Replacements in a Nanobody Against a HigA-Family Antidote Protein

The target is a bacterial addiction module antidote protein of the HigA family, the antitoxin half of a toxin-antitoxin pair. The binder is a nanobody, a single antibody domain of 119 residues. Nothing here comes from the bench: a structure prediction model supplies the poses, and its own confidence in the interface decides how each replacement is called. Both chains are numbered sequentially from their first residue, so the binder's numbers follow no antibody scheme.

Target sequence: MDKELADIHPGEILFEDFLKPMNLSAYKLAKDTKIDPKRISDIVHGRRAISVDTALRFSQYFGNSAEFWLNIQNHFDLEQKKKELKKELKEIRRFIPIEKAS
Starting design: QVKLQESGGGLVQPGESLTLSCAVSVRLLLPDTMGWYRQAPGKQREMVASITDGGSTNYLDSVKGRFTVSRDNTKNTVKLQMNSLKPEDTAIYYCNARVELFGTVLDYWGQGTQVTVSS

Computed backbone of the complex, before any changes:
Amino acid sequence: MDKELADIHPGEILFEDFLKPMNLSAYKLAKDTKIDPKRISDIVHGRRAISVDTALRFSQYFGNSAEFWLNIQNHFDLEQKKKELKKELKEIRRFIPIEKAS
Amino acid sequence: QVKLQESGGGLVQPGESLTLSCAVSVRLLLPDTMGWYRQAPGKQREMVASITDGGSTNYLDSVKGRFTVSRDNTKNTVKLQMNSLKPEDTAIYYCNARVELFGTVLDYWGQGTQVTVSS
């Protein structure tokens, strides 16, 4: 990916870029994908991650890849975790193989 | 969300010029491609002009040499300069933005602006 993707919760992408433009309610999405409406609400409001099961159901429903949903989730999780672990990660030294005989 | 707002349409005489403009709000990514489509009554929507984020353009053959598409990535606008307008250019013109993200193509459309070239 050549462009910088914003640090946006996957639920915002679901709502703003799929549901809203398609005039599709969260309730109808839940009904048609057979996902508990509470889970859909939690995803949309940023309280729940998109699981593999959910990604597969969204992929079937919207016609895009399950990998799309999982990649936007992974991007968000990675960016959040980088912020949380910034100091700890700096203390991990890069492994460098030893190639010489002394 | 990507939101598209067209402006600049209207009624003109043959041979006159119009400039269409489209304001694009960028939320996810800068669009890979922006452009203009048109639809005349009883006809299918057709691509008129497109421009990539790197500046490569593509045009409908019947408008080549008369229309020029441009984009300003800092102002998030795409424009269509329409010169030497003809009655057959009469249509609703739609702004389009295309974002490719993790293998999914997201297409966004404006509501359209009417261009009418009188006889």

How does the starting design sit? In the computed pose, it leans on the target with its first and third binding loops, CDR1 and CDR3. In CDR1, the binder's Arg27 pairs with the target's acidic Glu12 and Asp17, Leu28 rests on Ile13, and Leu29 lies against Lys3, Glu4 and Leu5. In CDR3, Leu101 and Phe102 press into a greasy patch that includes the target's Leu5, Phe68 and Ile72. Nearby, Thr104 hydrogen-bonds to Asn64, Leu106 touches Phe18, and Tyr108 hydrogen-bonds to Asp17. The binder's Asp32 and Asp53, the latter in CDR2, both pair with the target's Lys3. Each trial below changes the running best, meaning the best design so far.

1. Trial 1 combines p.Arg27Met, p.Asp53Glu and p.Leu106Met. I'm tempted to drop this trio from the panel. Would that mean missing a better binder?
Prediction: No, drop it; binding is expected to decline, and the starting design remains the running best. Before the change, Arg27 packs on the target's Ile8 and pairs with Glu12 and Asp17, Asp53 pairs with Lys3, and Leu106 rests on Phe18. The model finds no placement of the variant it trusts, so the new contacts are unknown. One likely factor is that methionine has no charge to offer the acidic residues, but the trial cannot separate the three replacements.

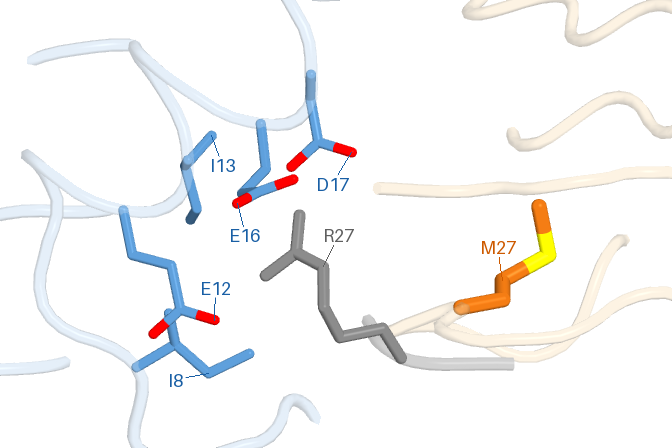
Close-up of p.Arg27Met laid onto the earlier design's pose, with the old side chain gray, the new one orange and the target's Ile8, Glu12, Ile13, Glu16 and Asp17 blue. Here and below, any dashes link polar atoms that lie close in one sampled model; some don't hold up in repeat predictions, and the text doesn't count them.

2. Trial 2 combines p.Leu101Lys, p.Thr104Met and p.Leu106Ala, all in CDR3. What happens to binding if we go with them?
Prediction: It gets weaker, by the model's reckoning, and the running best is unchanged. Leu101 starts out against the target's Leu5, Phe68 and Ile72, Thr104 hydrogen-bonds to Asn64 and touches Phe68, and Leu106 packs on Phe18. No reliable pose emerges for the variant. Lysine plausibly suits the greasy patch poorly because it carries a charge, though the blame may be shared among the three.

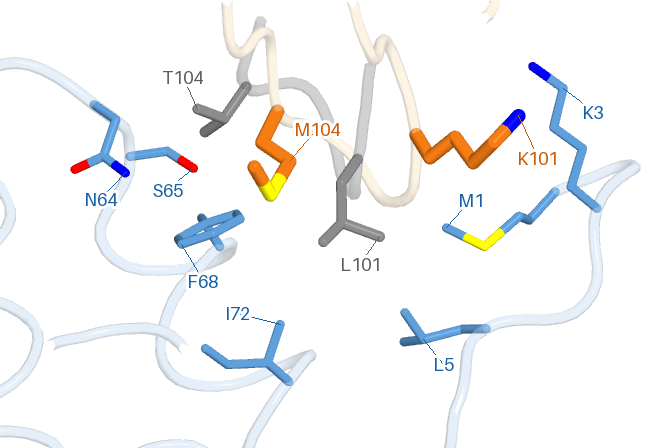
Close-up of p.Thr104Met and p.Leu101Lys laid onto the earlier design's pose, with the target's Met1, Lys3, Leu5, Asn64, Ser65, Phe68 and Ile72.

3. Trial 3 makes one replacement in CDR1, p.Leu30Ile. Is binding to the target preserved in this variant?
Prediction: No, it's reduced, and the design is not carried forward. Leu30 makes only marginal contact with the target's Lys3, and isoleucine is an equally greasy side chain of the same size. The variant's own pose is too uncertain to read. The known contacts do not explain the drop.

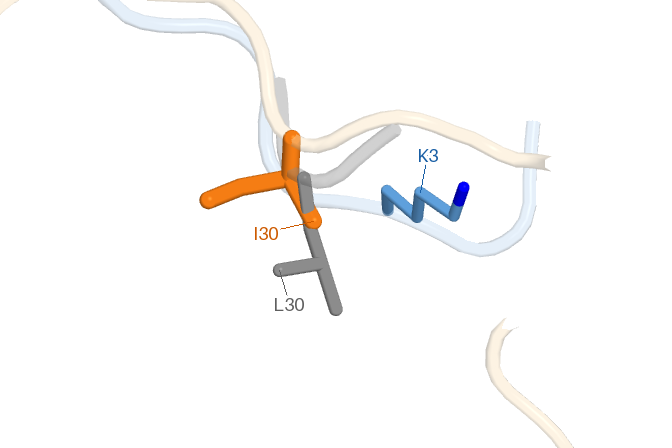
Close-up of p.Leu30Ile laid onto the earlier design's pose, with the target's Lys3.

4. Trial 4 joins p.Leu28Ile and p.Leu30Ile in CDR1 with p.Leu101Asp in CDR3. Can this variant out-bind the running best?
Prediction: No, it is expected to fall short, so the running best stays. Leu28 packs on the target's Ile13, Leu30 grazes Lys3, and Leu101 sits against Leu5, Phe68 and Ile72. What replaces those contacts is unclear, since the model is unsure where the variant sits. A charged aspartate is a doubtful partner for that greasy patch, but its share of the loss cannot be isolated.

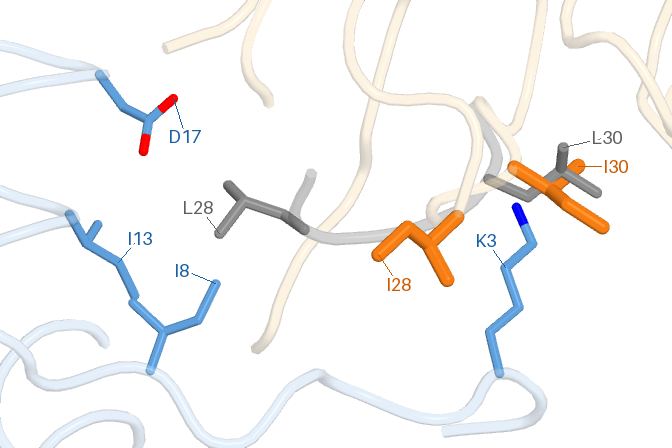
Close-up of p.Leu28Ile and p.Leu30Ile laid onto the earlier design's pose, with the target's Lys3, Ile8, Ile13 and Asp17.

5. Trial 5 tests p.Arg27Gly alone. I'm tempted to drop it from the panel. Would that mean missing a better binder?
Prediction: No, drop it; binding is predicted to decline, and Arg27 stays. This arginine packs on the target's Ile8 and pairs with Glu12 and Asp17. Glycine has no side chain with which to do either, which probably accounts for the loss. The variant has no dependable pose to confirm it.

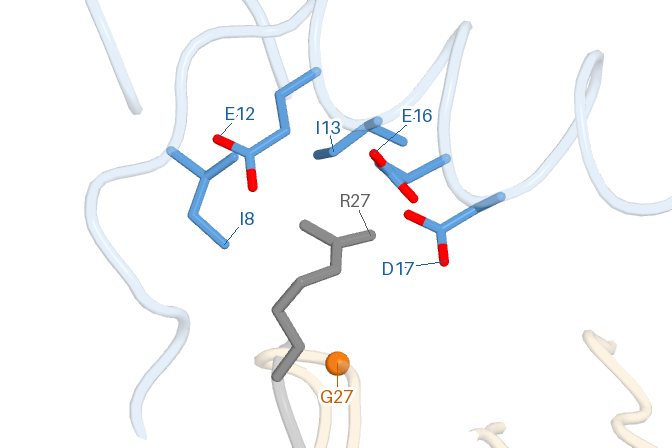
Close-up of p.Arg27Gly laid onto the earlier design's pose, with the target's Ile8, Glu12, Ile13, Glu16 and Asp17.

6. Trial 6 tests p.Leu28Phe alone. What happens to binding if we go with it?
Prediction: It is expected to weaken, and Leu28 is kept. Leu28 packs on the target's Ile13, and phenylalanine keeps the greasy character while adding a larger ring. Perhaps that extra bulk fits badly in this pose. The model offers no trustworthy placement in which to check.

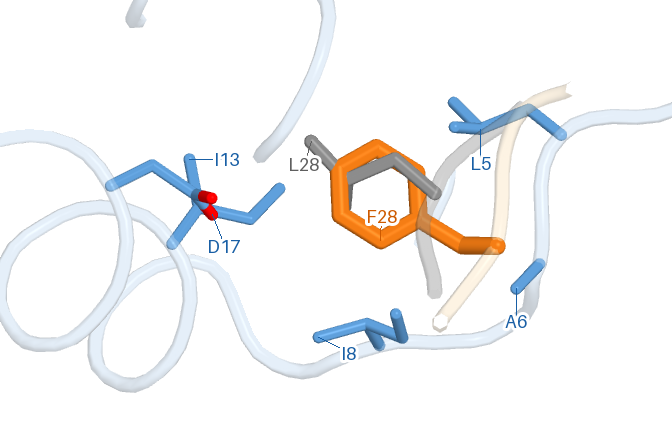
Close-up of p.Leu28Phe laid onto the earlier design's pose, with the target's Leu5, Ala6, Ile8, Ile13 and Asp17.

7. Trial 7 combines p.Leu28Gln, p.Asp32Tyr and p.Phe102Lys. Is binding to the target preserved in this variant?
Prediction: No, it's reduced according to the model, and none of the three is carried forward. Leu28 touches the target's Ile13, Asp32 pairs with Lys3, and Phe102 packs on Leu5, Phe68, Asn71 and Ile72. The variant's contacts cannot be read with confidence. The set removes a charge that matches Lys3 and puts polar or charged groups where greasy ones sat; either could hurt, and the trial does not say which does.

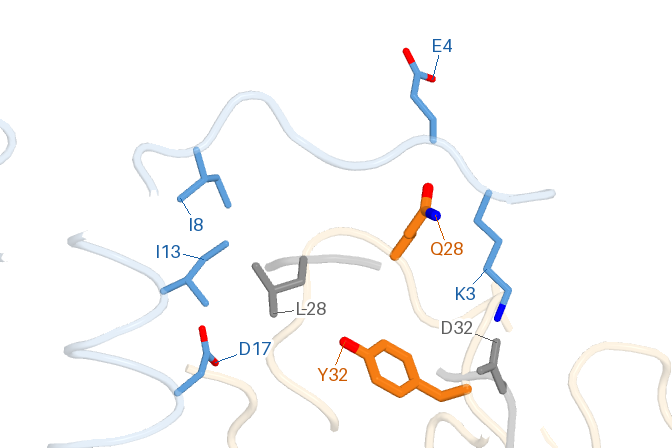
Close-up of p.Leu28Gln and p.Asp32Tyr laid onto the earlier design's pose, with the target's Lys3, Glu4, Ile8, Ile13 and Asp17.

8. Trial 8 combines p.Leu29Tyr, p.Leu106Val and p.Tyr108Thr. Can this variant out-bind the running best?
Prediction: No, it is modelled as the weaker binder, and the running best holds. Leu29 lies on the target's Lys3, Glu4 and Leu5, Leu106 on Phe18, and Tyr108 hydrogen-bonds to Asp17. The replacements yield no settled pose. Valine and threonine are both smaller than what they replace, so lost contact is a reasonable guess, but no single replacement can be blamed.

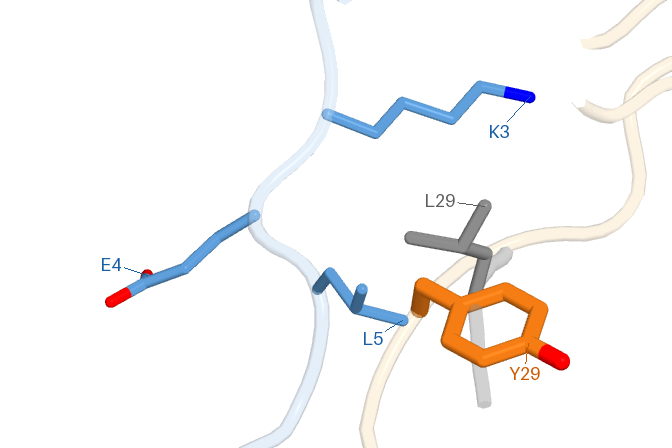
Close-up of p.Leu29Tyr laid onto the earlier design's pose, with the target's Lys3, Glu4 and Leu5.

9. Trial 9 tests p.Thr104Tyr alone. I'm tempted to drop it from the panel. Would that mean missing a better binder?
Prediction: No, drop it; binding is expected to decline, and Thr104 stays. The small threonine hydrogen-bonds to the target's Asn64 and packs on Asn64 and Phe68. Tyrosine also has a hydroxyl but is much bulkier, so crowding may be the trouble. The pose is too uncertain to tell.

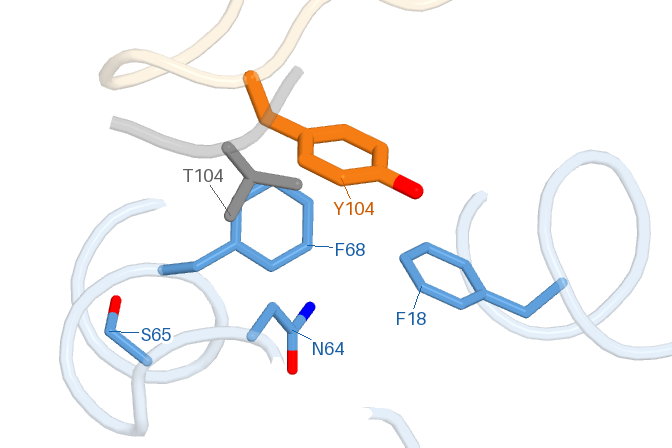
Close-up of p.Thr104Tyr, with the target's Phe18, Asn64, Ser65 and Phe68.

10. Trial 10 tests p.Tyr108Glu alone. What happens to binding if we go with it?
Prediction: It improves, so this variant becomes the running best and Glu108 is carried forward. Tyr108 gives up its hydrogen bond to the target's Asp17, and Glu108 only grazes Phe18. The gain therefore does not come from a strong new contact of its own. Instead the whole pose shifts: the binder's Lys3 hydrogen-bonds to the backbone of Asp17, Ser25 packs on Pro21 and Val26 on Asp17, while Arg27 loses its contact with Ile8 and its pairing with Asp17. Why glutamate favors this arrangement is not clear from the contacts.

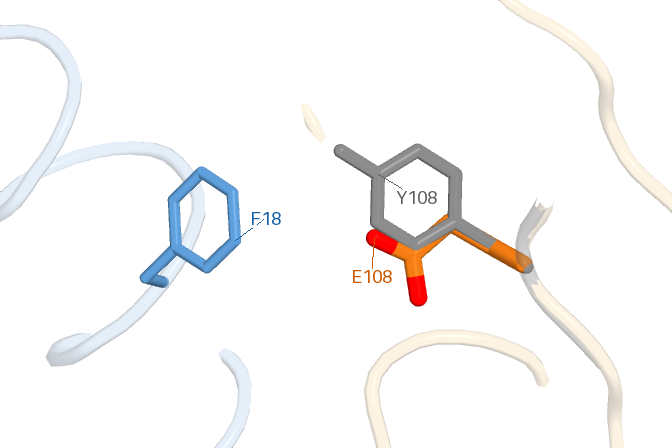
Close-up of p.Tyr108Glu, with the old binder laid onto the new pose and the target's Phe18.

11. Trial 11 tests p.Leu106Tyr alone. Is binding to the target preserved in this variant?
Prediction: No, it's greatly reduced in the model's estimate, and Leu106 stays. In the shifted pose, Leu106 packs on the target's Asn64 and Phe68. Tyrosine is larger and more polar, and this setting may not have room for it. No credible pose is available to show where the ring goes.

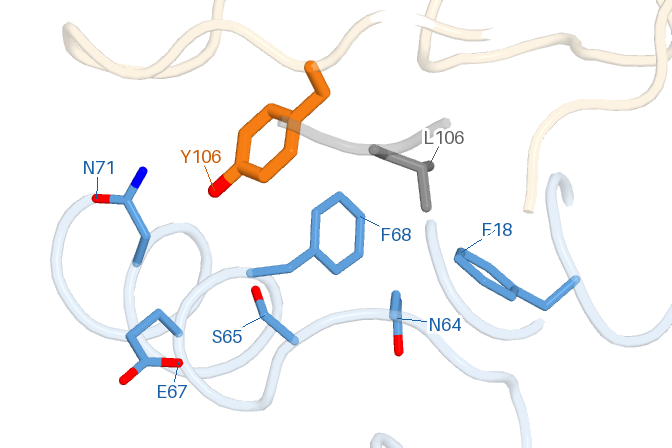
Close-up of p.Leu106Tyr, with the target's Phe18, Asn64, Ser65, Glu67, Phe68 and Asn71.

12. Trial 12 tests p.Phe102Pro alone. Can this variant out-bind the running best?
Prediction: No, it is expected to fall far short, and Phe102 is kept. In the running best, Phe102 packs on the target's Asp2, Leu5, Ala6, Asn71, Ile72 and His75, and its backbone hydrogen-bonds to Asn71. Proline is smaller and has no aromatic ring, so it probably cannot fill the same space. The model cannot place the variant with confidence.

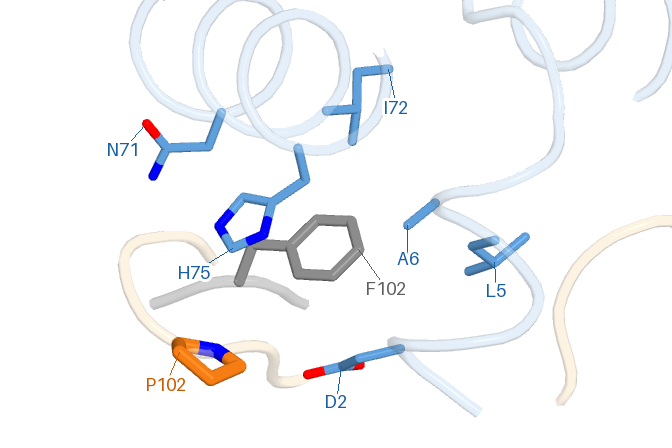
Close-up of p.Phe102Pro laid onto the earlier design's pose, with the target's Asp2, Leu5, Ala6, Asn71, Ile72 and His75.

13. Trial 13 combines p.Leu30Phe, p.Phe102His and p.Leu106Thr. I'm tempted to drop this trio from the panel. Would that mean missing a better binder?
Prediction: No, drop it; binding is predicted to decline sharply, and the running best stands. Leu30 now packs on the target's Met1, Phe102 fills the patch described in trial 12, and Leu106 lies on Asn64 and Phe68. The variant's contacts remain unresolved. Histidine keeps an aromatic ring but is more polar than phenylalanine, which may cost greasy contact, though the other two replacements could contribute.

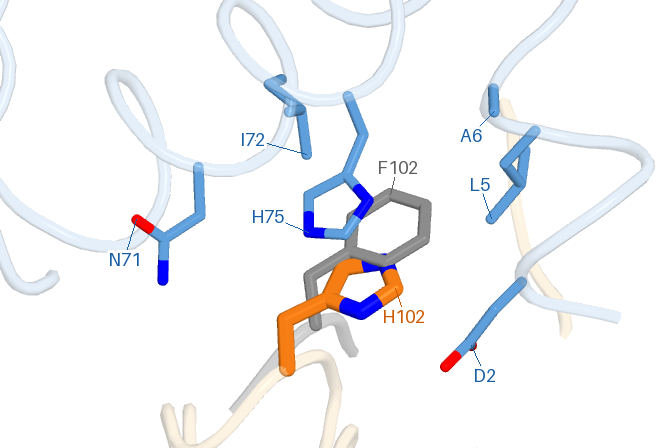
Close-up of p.Phe102His laid onto the earlier design's pose, with the target's Asp2, Leu5, Ala6, Asn71, Ile72 and His75.

14. Trial 14 tests p.Phe102Arg alone. What happens to binding if we go with it?
Prediction: It gets much weaker by the model's reckoning, and Phe102 stays once more. The replacement puts a long, charged side chain where an aromatic ring packs on the target's Leu5, Ala6 and Ile72. Burying that charge among greasy neighbors is the likely cost. Again, the model commits to no pose.

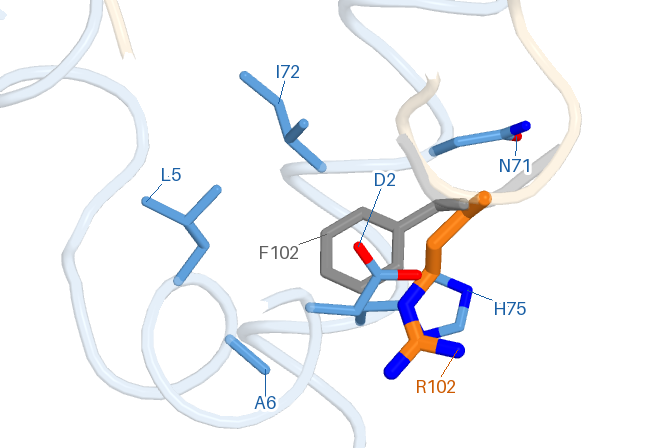
Close-up of p.Phe102Arg laid onto the earlier design's pose, with the target's Asp2, Leu5, Ala6, Asn71, Ile72 and His75.

15. Trial 15 tests p.Leu28Tyr alone. Is binding to the target preserved in this variant?
Prediction: Preserved and improved, so Tyr28 joins Glu108 in the new running best. Leu28 already packs on the target's Ile8, Glu12, Ile13, Glu16 and Asp17, with a backbone hydrogen bond to Asp17. Tyr28 keeps all of this, reaches Leu5 and adds a hydrogen bond to Glu12. A ring that is both greasy and able to hydrogen-bond plausibly suits this mixed surface. In exchange, Arg27 loses its pairing with Glu12, and Phe102 its contact with Ala6.

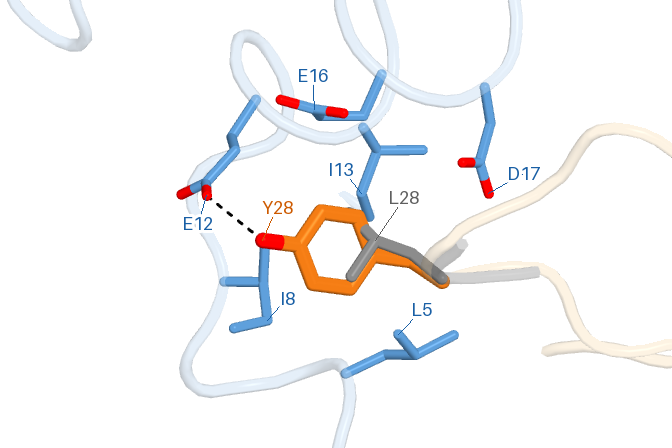
Close-up of p.Leu28Tyr, with the target's Leu5, Ile8, Glu12, Ile13, Glu16 and Asp17.

16. Trial 16 tests p.Arg27Ser alone. Can this variant out-bind the running best?
Prediction: No, it is expected to fall far short, and Arg27 remains. In the running best, Arg27 packs on and pairs with the target's Glu16, and its backbone hydrogen-bonds to Asp17. Ser27 sits in a different pose, touching Asn23 and hydrogen-bonding to it through the backbone. Serine is short and uncharged, so it cannot replace the pairing with Glu16, a probable part of the loss.

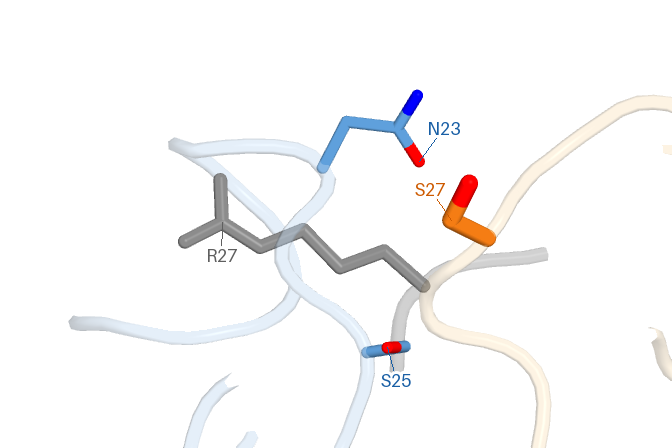
Close-up of p.Arg27Ser, with the old binder laid onto the new pose and the target's Asn23 and Ser25.

17. Trial 17 combines p.Leu30Ile, p.Leu101Pro and p.Leu106Tyr. I'm tempted to drop this trio from the panel. Would that mean missing a better binder?
Prediction: Yes, keep it; it is predicted to bind better, and all three replacements enter the running best. Ile30 grazes the target's Met1 just as Leu30 did. Pro101 gives up Asp2 and Leu5 but keeps Ile72 and gains Phe68. Tyr106 still packs on Asn64 and Phe68 and adds a hydrogen bond to the backbone of Phe62, while Leu29 and Phe102 pick up contacts with Leu5. That added bond may help, but the gain belongs to the trio, since nothing here separates its members.

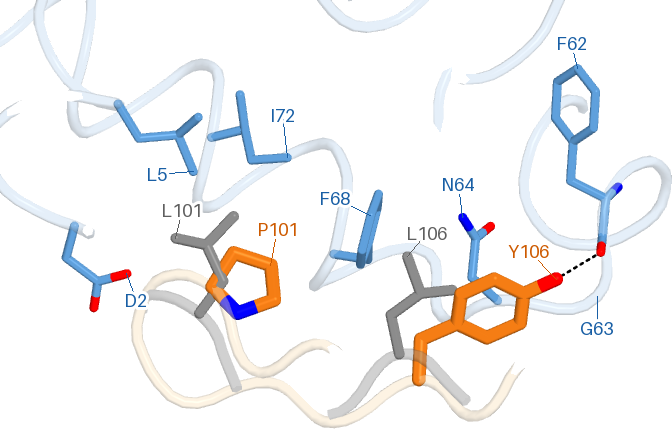
Close-up of p.Leu101Pro and p.Leu106Tyr, with the target's Asp2, Leu5, Phe62, Gly63, Asn64, Phe68 and Ile72.

Which design finishes as the overall best? It is the variant from trial 17, which carries Tyr28, Ile30, Pro101, Tyr106 and Glu108. The model ranks it far better than the starting design, with moderate confidence in its interface.

Final design: QVKLQESGGGLVQPGESLTLSCAVSVRYLIPDTMGWYRQAPGKQREMVASITDGGSTNYLDSVKGRFTVSRDNTKNTVKLQMNSLKPEDTAIYYCNARVEPFGTVYDEWGQGTQVTVSS

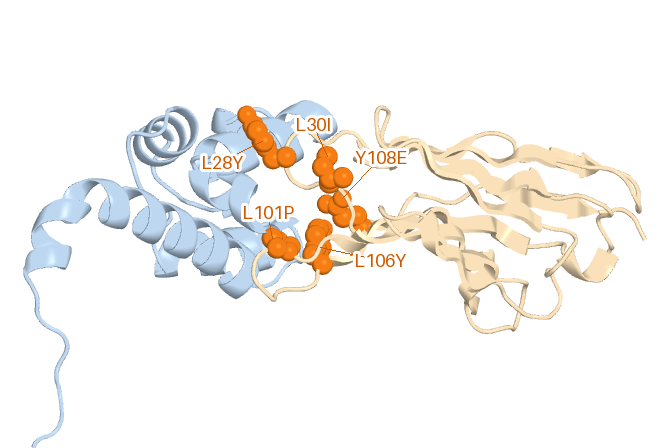
The whole final complex, with the target pale blue, the binder pale orange and the side chains that differ from the start as orange spheres.

What does this target want from a binder? The predictions favor an aromatic, greasy anchor at position 102, set among the target's Leu5, Ala6 and Ile72; proline and arginine each fail there alone, and lysine and histidine fail in company. They favor arginine at 27, facing the acidic stretch around Glu16, since glycine and serine both lose on their own. At 28, tyrosine does well beside Glu12 and Ile13, whereas phenylalanine loses, though it was tried in the earlier pose.

Where should the advice stay cautious? Tyrosine at 106 loses badly alone yet belongs to a winning trio tried after Tyr28 was in place, so its value seems to depend on its surroundings. Isoleucine at 30 shows a similar reversal. At 101, proline appears in that same trio, while lysine and aspartate appear only in losing sets, which hints against charge there. Threonine at 104 is best left alone, as tyrosine loses and methionine fares no better in a set. Glutamate at 108 helps through a shifted pose that its own contacts do not explain. Above all, the predictions advise against putting charge into the greasy patch or taking it away from Arg27.